User: The target is a ROK family protein from an unclassified Paenibacillus, possibly just one domain of it, and the binder is a 64-residue minibinder.

Target sequence: MSLTLGTGLGSAFIDRALILNEGPGVPEDGWLFDKPFLESTIDNVFSRRGILRLAEQMGALEKGMDVKDLADQARNGNSLCCKVFEEFGTRLARMLKSYVIDYQPNRIVIGGQIAKSIDLFSPALQKGLADSSIGIFTSENVFEHTLIGISRLFDDSLGFN

Starting binder: SRKYVSVEMEREEDGSAIVIAYYDENDYEIFTVKNAEELVKLYKEFKEDDEEIFLQLAILILDS

In silico complex, binder last:
């Protein structure tokens, strides 16, 4: 499963080297962005505007702040900013759980600008999913993991199993 | 410009791999890679040009 979290939300559902447009836990065309969540849409909640709105509602948003500024303050020990990312991760897990229970992905790879804050929301996301069999990766760290996989792919091709 | 919507990867009997990037079911591009170095090069190009396809290809590699 892939997610991009930026000005909007993008998604792709993958099984056995194919992108899925339907199936158990797979929304029509693989599109999460327009599905309802929290009296809104997934795109509106899990986006730059969504996290800034959450921060404002929680009293953490100062004039002129962007997601990076919230993340910097959270890393510097601001408890309200930490709670914003914790709530974002908890909400993301709650949204994903109804899909992943039936779809059963091995991995969720998260890209986009909001993924730069993964360390701040990933603990709550993993706790909310409550399934340690699902690996959570970002664009940056998945690249390093795939270099090993690429090497194995061609070694296995030559070795015959 | 057109964007790929999906990607798949298949291993060939000669030890090469084929990466197929789709615009739709009838409109696609085929990238043949003979070794790990060629796949790394293609993979880096997707990382720069199309993050969504890059993430999909990453999962295909890890699941293979």
């Amino acid at each position: 499963m892939s997610l991009t979290l930026g000005t909007g939300l993008g998604s792709a559902f993958i099984d056995r080297a194919l992108i899925l447009n339907e199936g158990p836990g797979v929304p029509e065309d693989g599109w999460l962005f327009d599905k309802p969540f929290l009296e809104s849409t997934i795109d509106n909640v899990f986006s730059r505007r969504g996290i800034l709105r959450l921060a404002e509602q929680m009293g953490a948003l100062e004039k002129g702040m962007d997601v990076k500024d919230l993340a910097d303050q959270a890393r510097n020990g601001n408890s309200l900013c930490c709670k914003v990312f914790e709530e974002f991760g908890t909400r993301l897990a709650r949204m994903l759980k109804s899909y992943v229970i039936d779809y059963q992905p091995n991995r969720i790879v998260i890209g986009g600008q909001i993924a730069k804050s993964i360390d701040l929301f990933s603990p709550a996301l993993q706790k909310g999913l409550a399934d340690s069999s699902i690996g959570i990766f970002t664009s940056e760290n998945v690249f390093e993991h795939t270099l090993i996989g690429i090497s194995r792919l061609f070694d296995d091709s030559l070795g015959f199993n | 410009s057109r964007k790929y919507v999906s990607v798949e990867m298949e291993r060939e009997e000669d030890g090469s791999a084929i990466v197929i990037a789709y615009y739709d079911e009838n409109d696609y591009e085929i990238f043949t890679v003979k070794n790990a170095e060629e796949l790394v090069k293609l993979y880096k190009e997707f990382k720069e040009d199309d993050e969504e396809i890059f993430l999909q290809l990453a999962i295909l590699i890890l699941d293979s």

What does the site look like?

Advisor: It combines a largely hydrophobic helical surface, including target Phe143, Ile150 and Phe154, with neighboring strands and loops. The binder meets it mainly through two helices. All structures and binding effects here are computed, not measured.

User: What happens with the binder substitutions Y43D and D63L?

Advisor: The predicted effect is negative. Tyr43 originally packs against target Phe143 and hydrogen-bonds to Thr146, while Asp63 forms a salt bridge with target Arg107. The variant has no reliable pose, so the cause is uncertain, but a carboxylate probably suits that aromatic neighbor poorly.

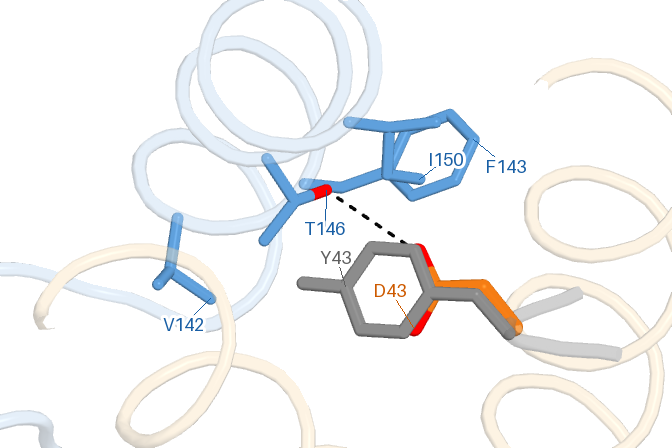
Y43D near target Phe143 and Thr146, with the old side chain gray, the new one orange and target residues blue. Only one of the repeated predictions is pictured each time, with dashes for its possible hydrogen bonds; the discussion ignores those that don't recur across predictions.

User: What about A17I with Y43L?

Advisor: This step has a positive predicted effect and becomes the best design so far. On the binder's second strand, Ile17 reaches target Leu153 as well as Phe154. In the first helix, Leu43 gives up the hydrogen bond but still touches target Phe143 and Thr146. Binder Ile61 also gains Leu153, so broader hydrophobic packing may explain the result.

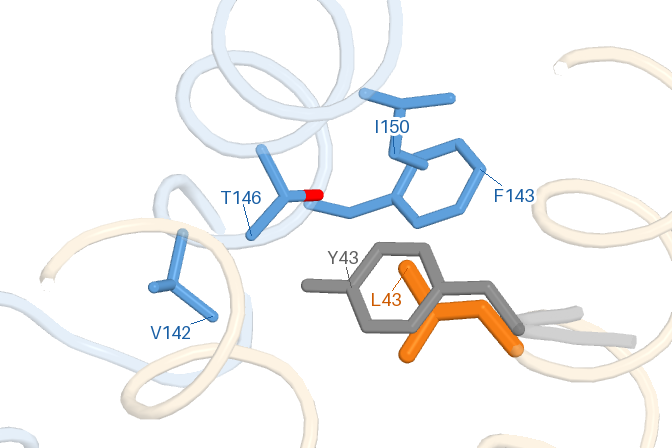
Y43L beside target Phe143 and Thr146.

User: And V7F, L60F and D63S on that design?

Advisor: Their predicted effect is negative, so they are dropped. Phe7 adds a backbone hydrogen bond to target Ala17, which Phe60 touches as leucine did. Ser63, however, trades the salt bridge for contact with target Arg16, and packing against target Met1, Phe143 and Leu153 thins elsewhere. Those losses may outweigh the gains.

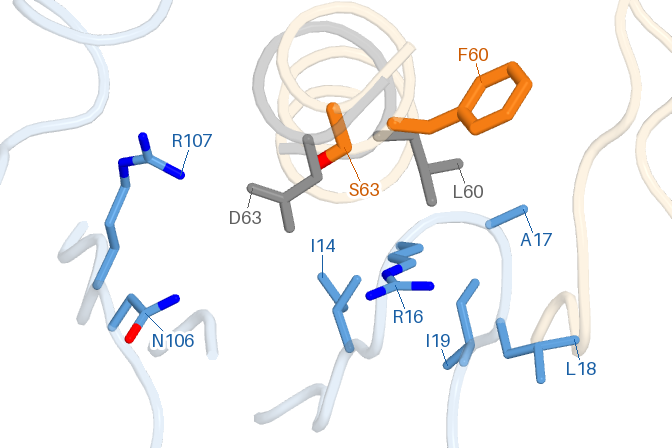
L60F and D63S near target Arg16, Ala17 and Arg107.

User: How do L39V, E51K and I61T fare?

Advisor: The predicted effect is strongly negative, with no dependable pose. Binder Leu39 and Ile61 normally cover target Ile150, and Glu51 hydrogen-bonds to target Ser139 and the Gly112 backbone. Smaller side chains could loosen the packing, and lysine cannot accept those hydrogen bonds.

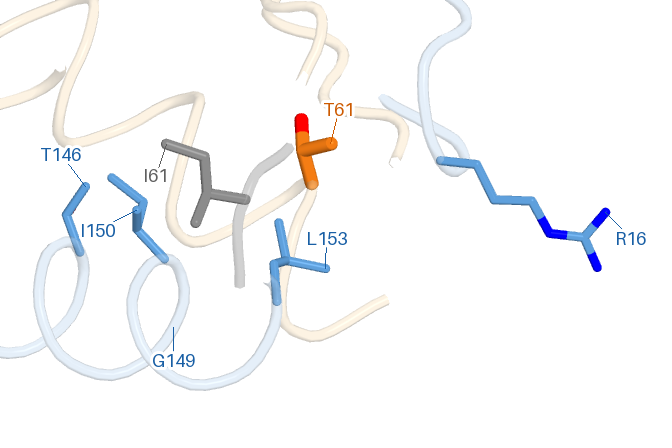
I61T among target Thr146, Gly149, Ile150 and Leu153.

User: What do K47G and E51R do?

Advisor: They also have a strongly negative predicted effect, and the binder's placement becomes uncertain. Glycine removes the side chain resting on target Phe143 and may destabilize the first helix. Arginine again replaces the acceptor at binder position 51 with a positive charge.

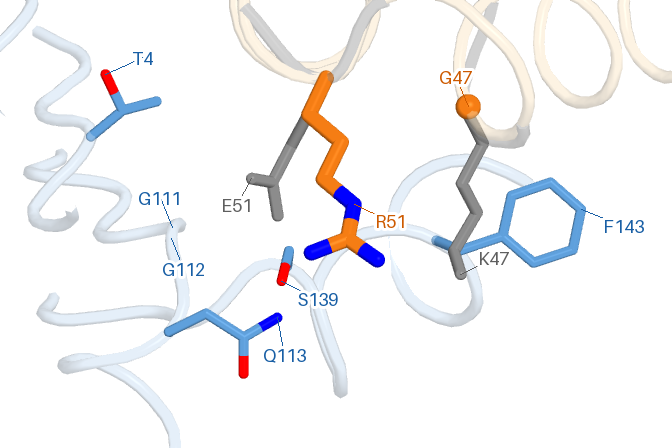
E51R and K47G, laid onto the earlier design's pose, near target Gly112, Ser139 and Phe143.

User: And A36P with A58V?

Advisor: Negative, according to the prediction. Pro36 sits more closely against target Ile150 and Phe154, and Val58 keeps alanine's contact with target Val142. Despite a new salt bridge elsewhere, binder Leu43 and Lys47 lose target Phe143, and Leu62 loses target Thr146, suggesting that the helices settle less snugly.

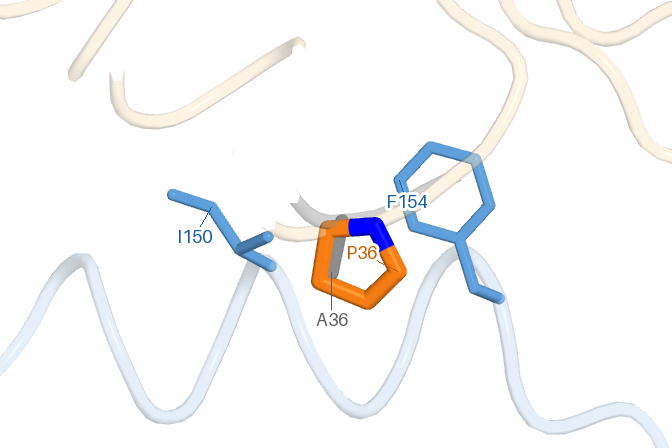
A36P beside target Ile150 and Phe154.

User: What comes of L39V with D63Y?

Advisor: A large negative effect is predicted, without a trustworthy pose. Valine may fall short of target Ile150 and Phe154, while tyrosine puts a bulky, uncharged ring where aspartate pairs with target Arg107. Either could be responsible.

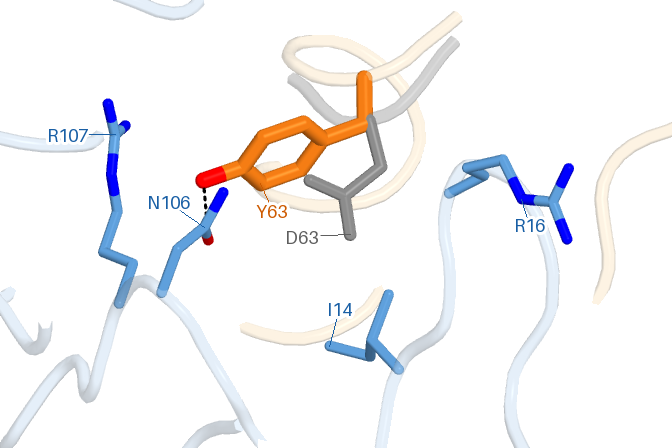
D63Y near target Ile14, Arg16 and Arg107.

User: How about N35V and V40M?

Advisor: The predicted effect is strongly negative, and no convincing complex emerges. In the best design so far, loop residue Asn35 only grazes target Phe154, whereas Val40 nestles against target Leu147 and Ile150. The longer methionine might crowd that spot, though the step doesn't isolate it.

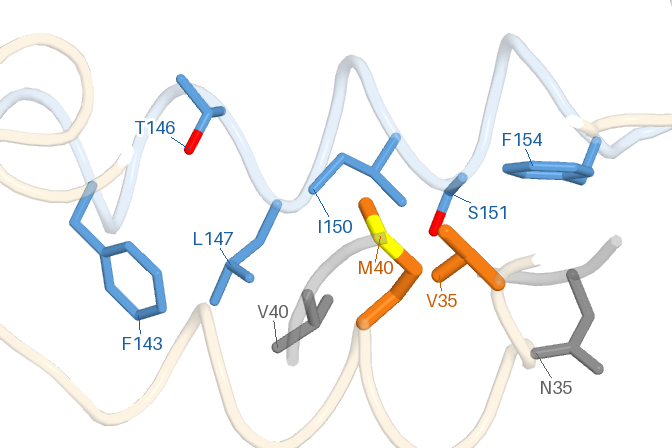
V40M and N35V, laid onto the earlier design's pose, near target Leu147, Ile150 and Phe154.

User: What about N35K, E52N and L62M?

Advisor: This combination is predicted to have a negative effect. Lys35 stays peripheral and Met62 adds contact with target Val142, but the shorter Asn52 loses glutamate's hydrogen bond and packing with target Thr4. Binder Ile61 also leaves target Leu153. These losses plausibly tip the balance.

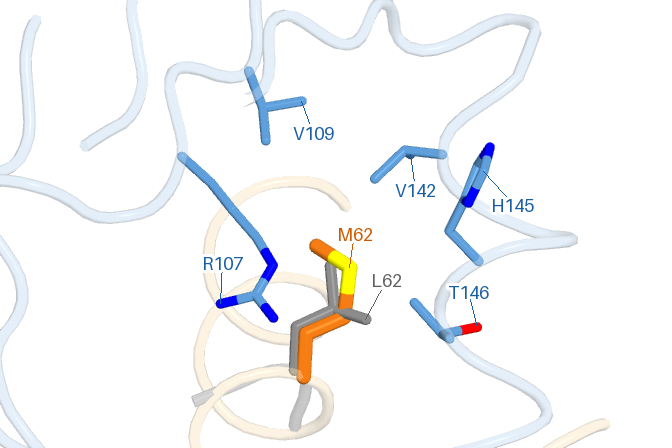
L62M among target Arg107, Val142, His145 and Thr146.

User: And L39I, K44E and D63N?

Advisor: Here too the predicted effect is negative. Ile39 holds target Ile150 but loses Phe154, so leucine's shape may matter as much as its size. Glu44 still touches target Phe143. Asn63 replaces the salt bridge with hydrogen bonds to target Arg107 and the Arg16 backbone.

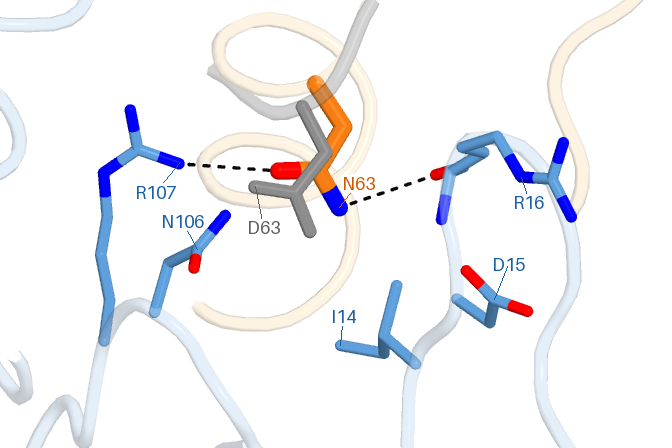
D63N near target Arg16 and Arg107.

User: What follows from N35H, V40T and L62V?

Advisor: The predicted effect is about neutral, so the best design so far stands. His35 remains marginal, and the more polar Thr40 only brushes target Leu147 and Ile150. Val62 retains leucine's partners and adds a backbone hydrogen bond to target Arg152, perhaps offsetting the lighter packing.

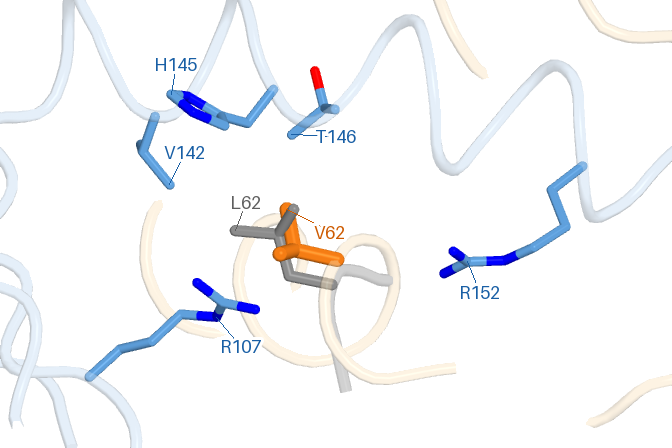
L62V near target Arg107, His145, Thr146 and Arg152.

User: What about L55I, I59L and D63T, all in the second helix?

Advisor: The predicted effect is positive, and all three are carried forward. Ile55 keeps target Ser2 and Val109 but releases Ser139, against which binder Glu51 now packs. Leu59 adds target Arg107 to its contacts. Thr63 abandons the salt bridge, packs against target Ile14 and Arg16, and hydrogen-bonds to the target Ala17 backbone. Its methyl and hydroxyl seem suited to this loop, although the substitutions share the credit.

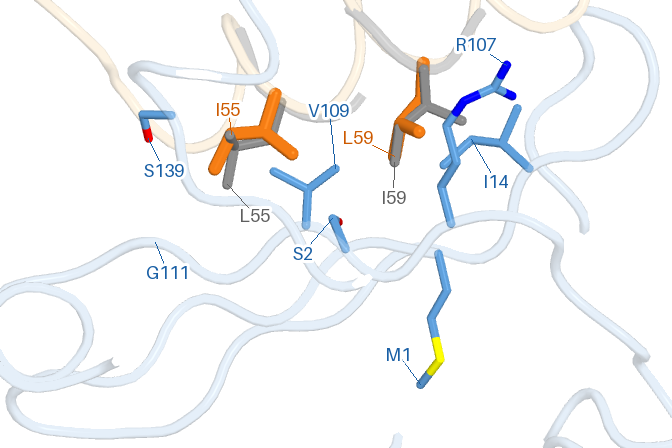
I59L and L55I near target Ser2, Ile14, Arg107 and Val109.

User: How do F54Q, L60E and L62M do on that background?

Advisor: Their predicted effect is strongly negative, leaving the pose unresolved. Binder Phe54 ordinarily lies against target Ser139, Val142 and Phe143, Leu60 against the target loop from Ala17 to Ile19, and Leu62 by target His145. Making the first two polar probably sacrifices hydrophobic packing on both patches.

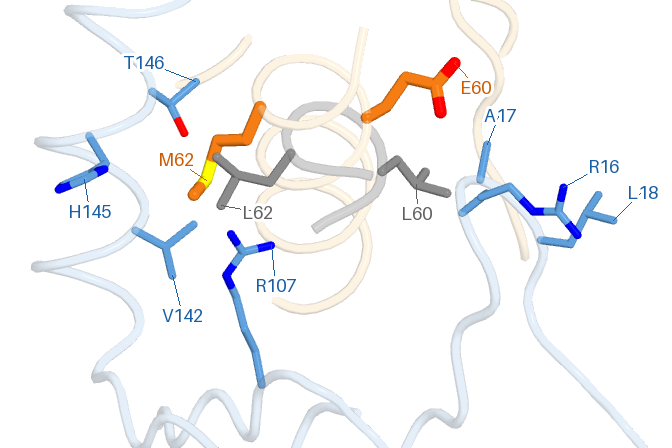
L62M and L60E near target Ala17, Leu18, Arg107 and His145.

User: And N35T with E45D?

Advisor: Essentially no effect is predicted, and neither is kept. Threonine skims target Phe154 just as asparagine does, and binder position 45 has no lasting target contact with either acid.

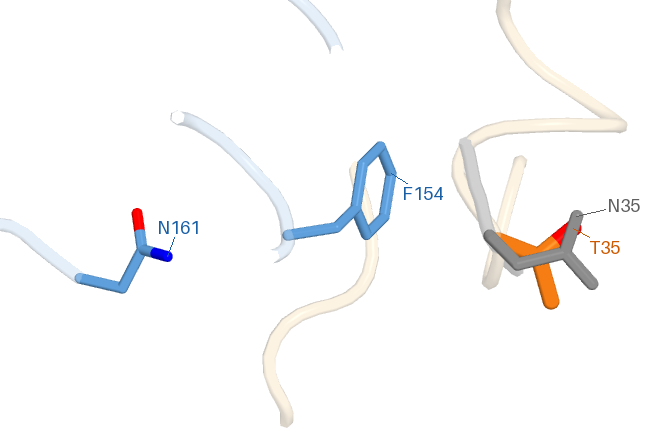
N35T near target Phe154 and Asn161.

User: What about N35G, A36E and A58Y?

Advisor: The predicted effect is strongly negative. Gly35 stays at the margin, but Glu36 brings a charge against target Ile150 and Phe154. Tyr58 extends beyond alanine's partner, target Thr146, to Val109 and Val142. Meanwhile, other binder residues lose contacts with target Arg107, Phe143 and Leu153, so the added bulk may disturb the fit.

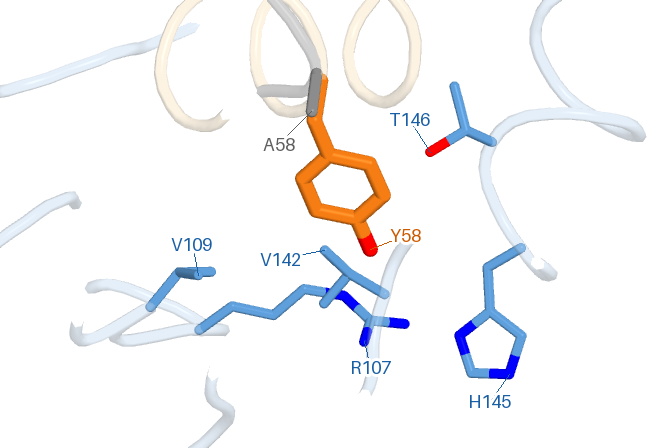
A58Y among target Val109, Val142 and Thr146.

User: And E51W, F54M and A58L?

Advisor: Again the prediction shows a large negative effect, with no credible pose. Tryptophan removes the carboxylate bonded to target Gly112 and Ser139, methionine replaces the ring against target Phe143, and leucine enlarges a small residue facing target Thr146. Their separate effects are unknown.

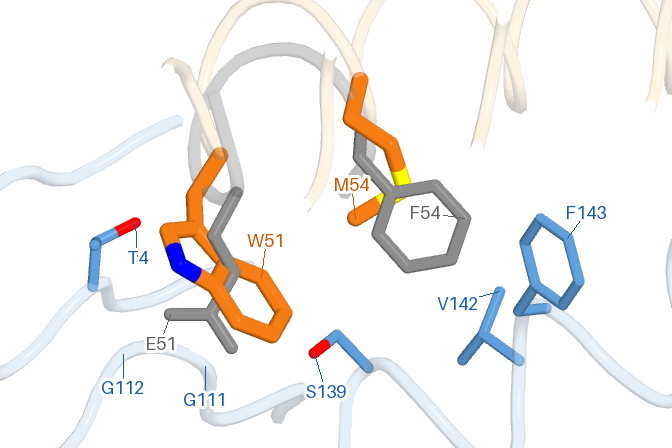
E51W and F54M near target Gly112, Ser139, Val142 and Phe143.

User: What does E25D with N35T do?

Advisor: Its predicted effect is negligible, so the best design so far is unchanged. Both are in binder loops: position 25 stays clear of steady target contact, and Thr35 hardly meets target Phe154.

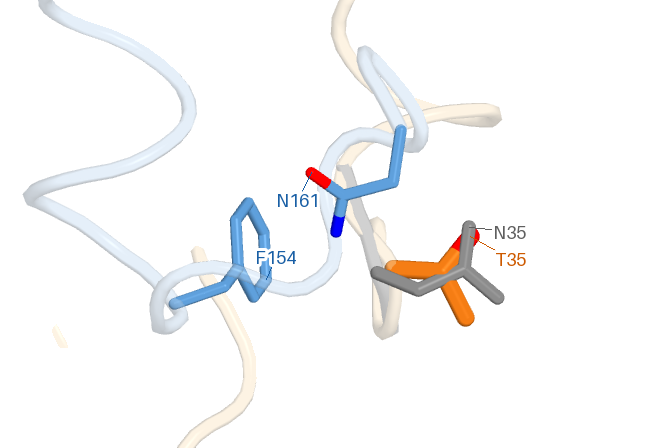
N35T beside target Phe154 and Asn161.

User: What about N35T, A58S and S64A?

Advisor: The predicted effect is positive, and all three are kept. Ser58 preserves alanine's packing on target Thr146 and adds a hydrogen bond with little extra bulk, although binder Leu59 loses target Arg107. Thr35 and Ala64 touch the target as lightly as their predecessors. With N35T neutral in earlier steps, serine is the likeliest contributor, but S64A cannot be excluded.

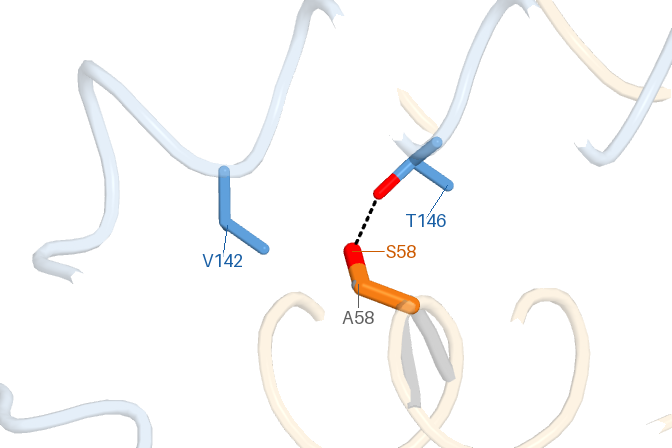
A58S beside target Val142 and Thr146.

User: Which design is best overall?

Advisor: This last one, which has a confidently modelled interface and far better predicted binding than the start. It carries A17I, N35T, Y43L, L55I, A58S, I59L, D63T and S64A.

Final binder: SRKYVSVEMEREEDGSIIVIAYYDENDYEIFTVKTAEELVKLLKEFKEDDEEIFIQLSLLILTA

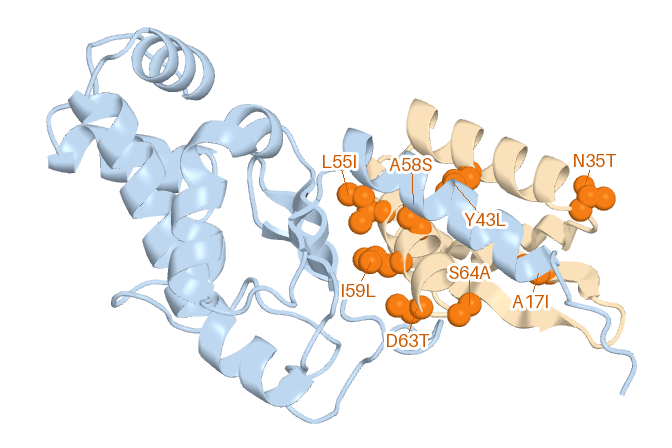
The final complex, with the target pale blue, the binder pale orange and side chains that differ from the start as orange spheres.

User: So what does this target want from a binder?

Advisor: The predictions favor hydrophobic coverage of the target's helical surface, from Val142 to Phe154, supplied by binder Ile17, Leu39, Val40, Leu43, Phe54 and Ile61. Aliphatic side chains at binder positions 55, 59 and 60 cover the adjoining strands and loop.

They also favor well-placed polar groups on the binder: Glu51 for target Ser139 and the Gly112 backbone, a small serine at 58 for target Thr146, and threonine at 63 for the target Ala17 backbone. The salt bridge to target Arg107 appears dispensable, and binder loop position 35 accepts threonine or histidine.

Since substitutions come in groups, the cautions are inferences. The predictions argue against replacing binder Glu51, putting branched or bulky residues at 58, swapping Leu39 for valine or isoleucine, and placing acids against hydrophobic patches at 36, 43 or 60.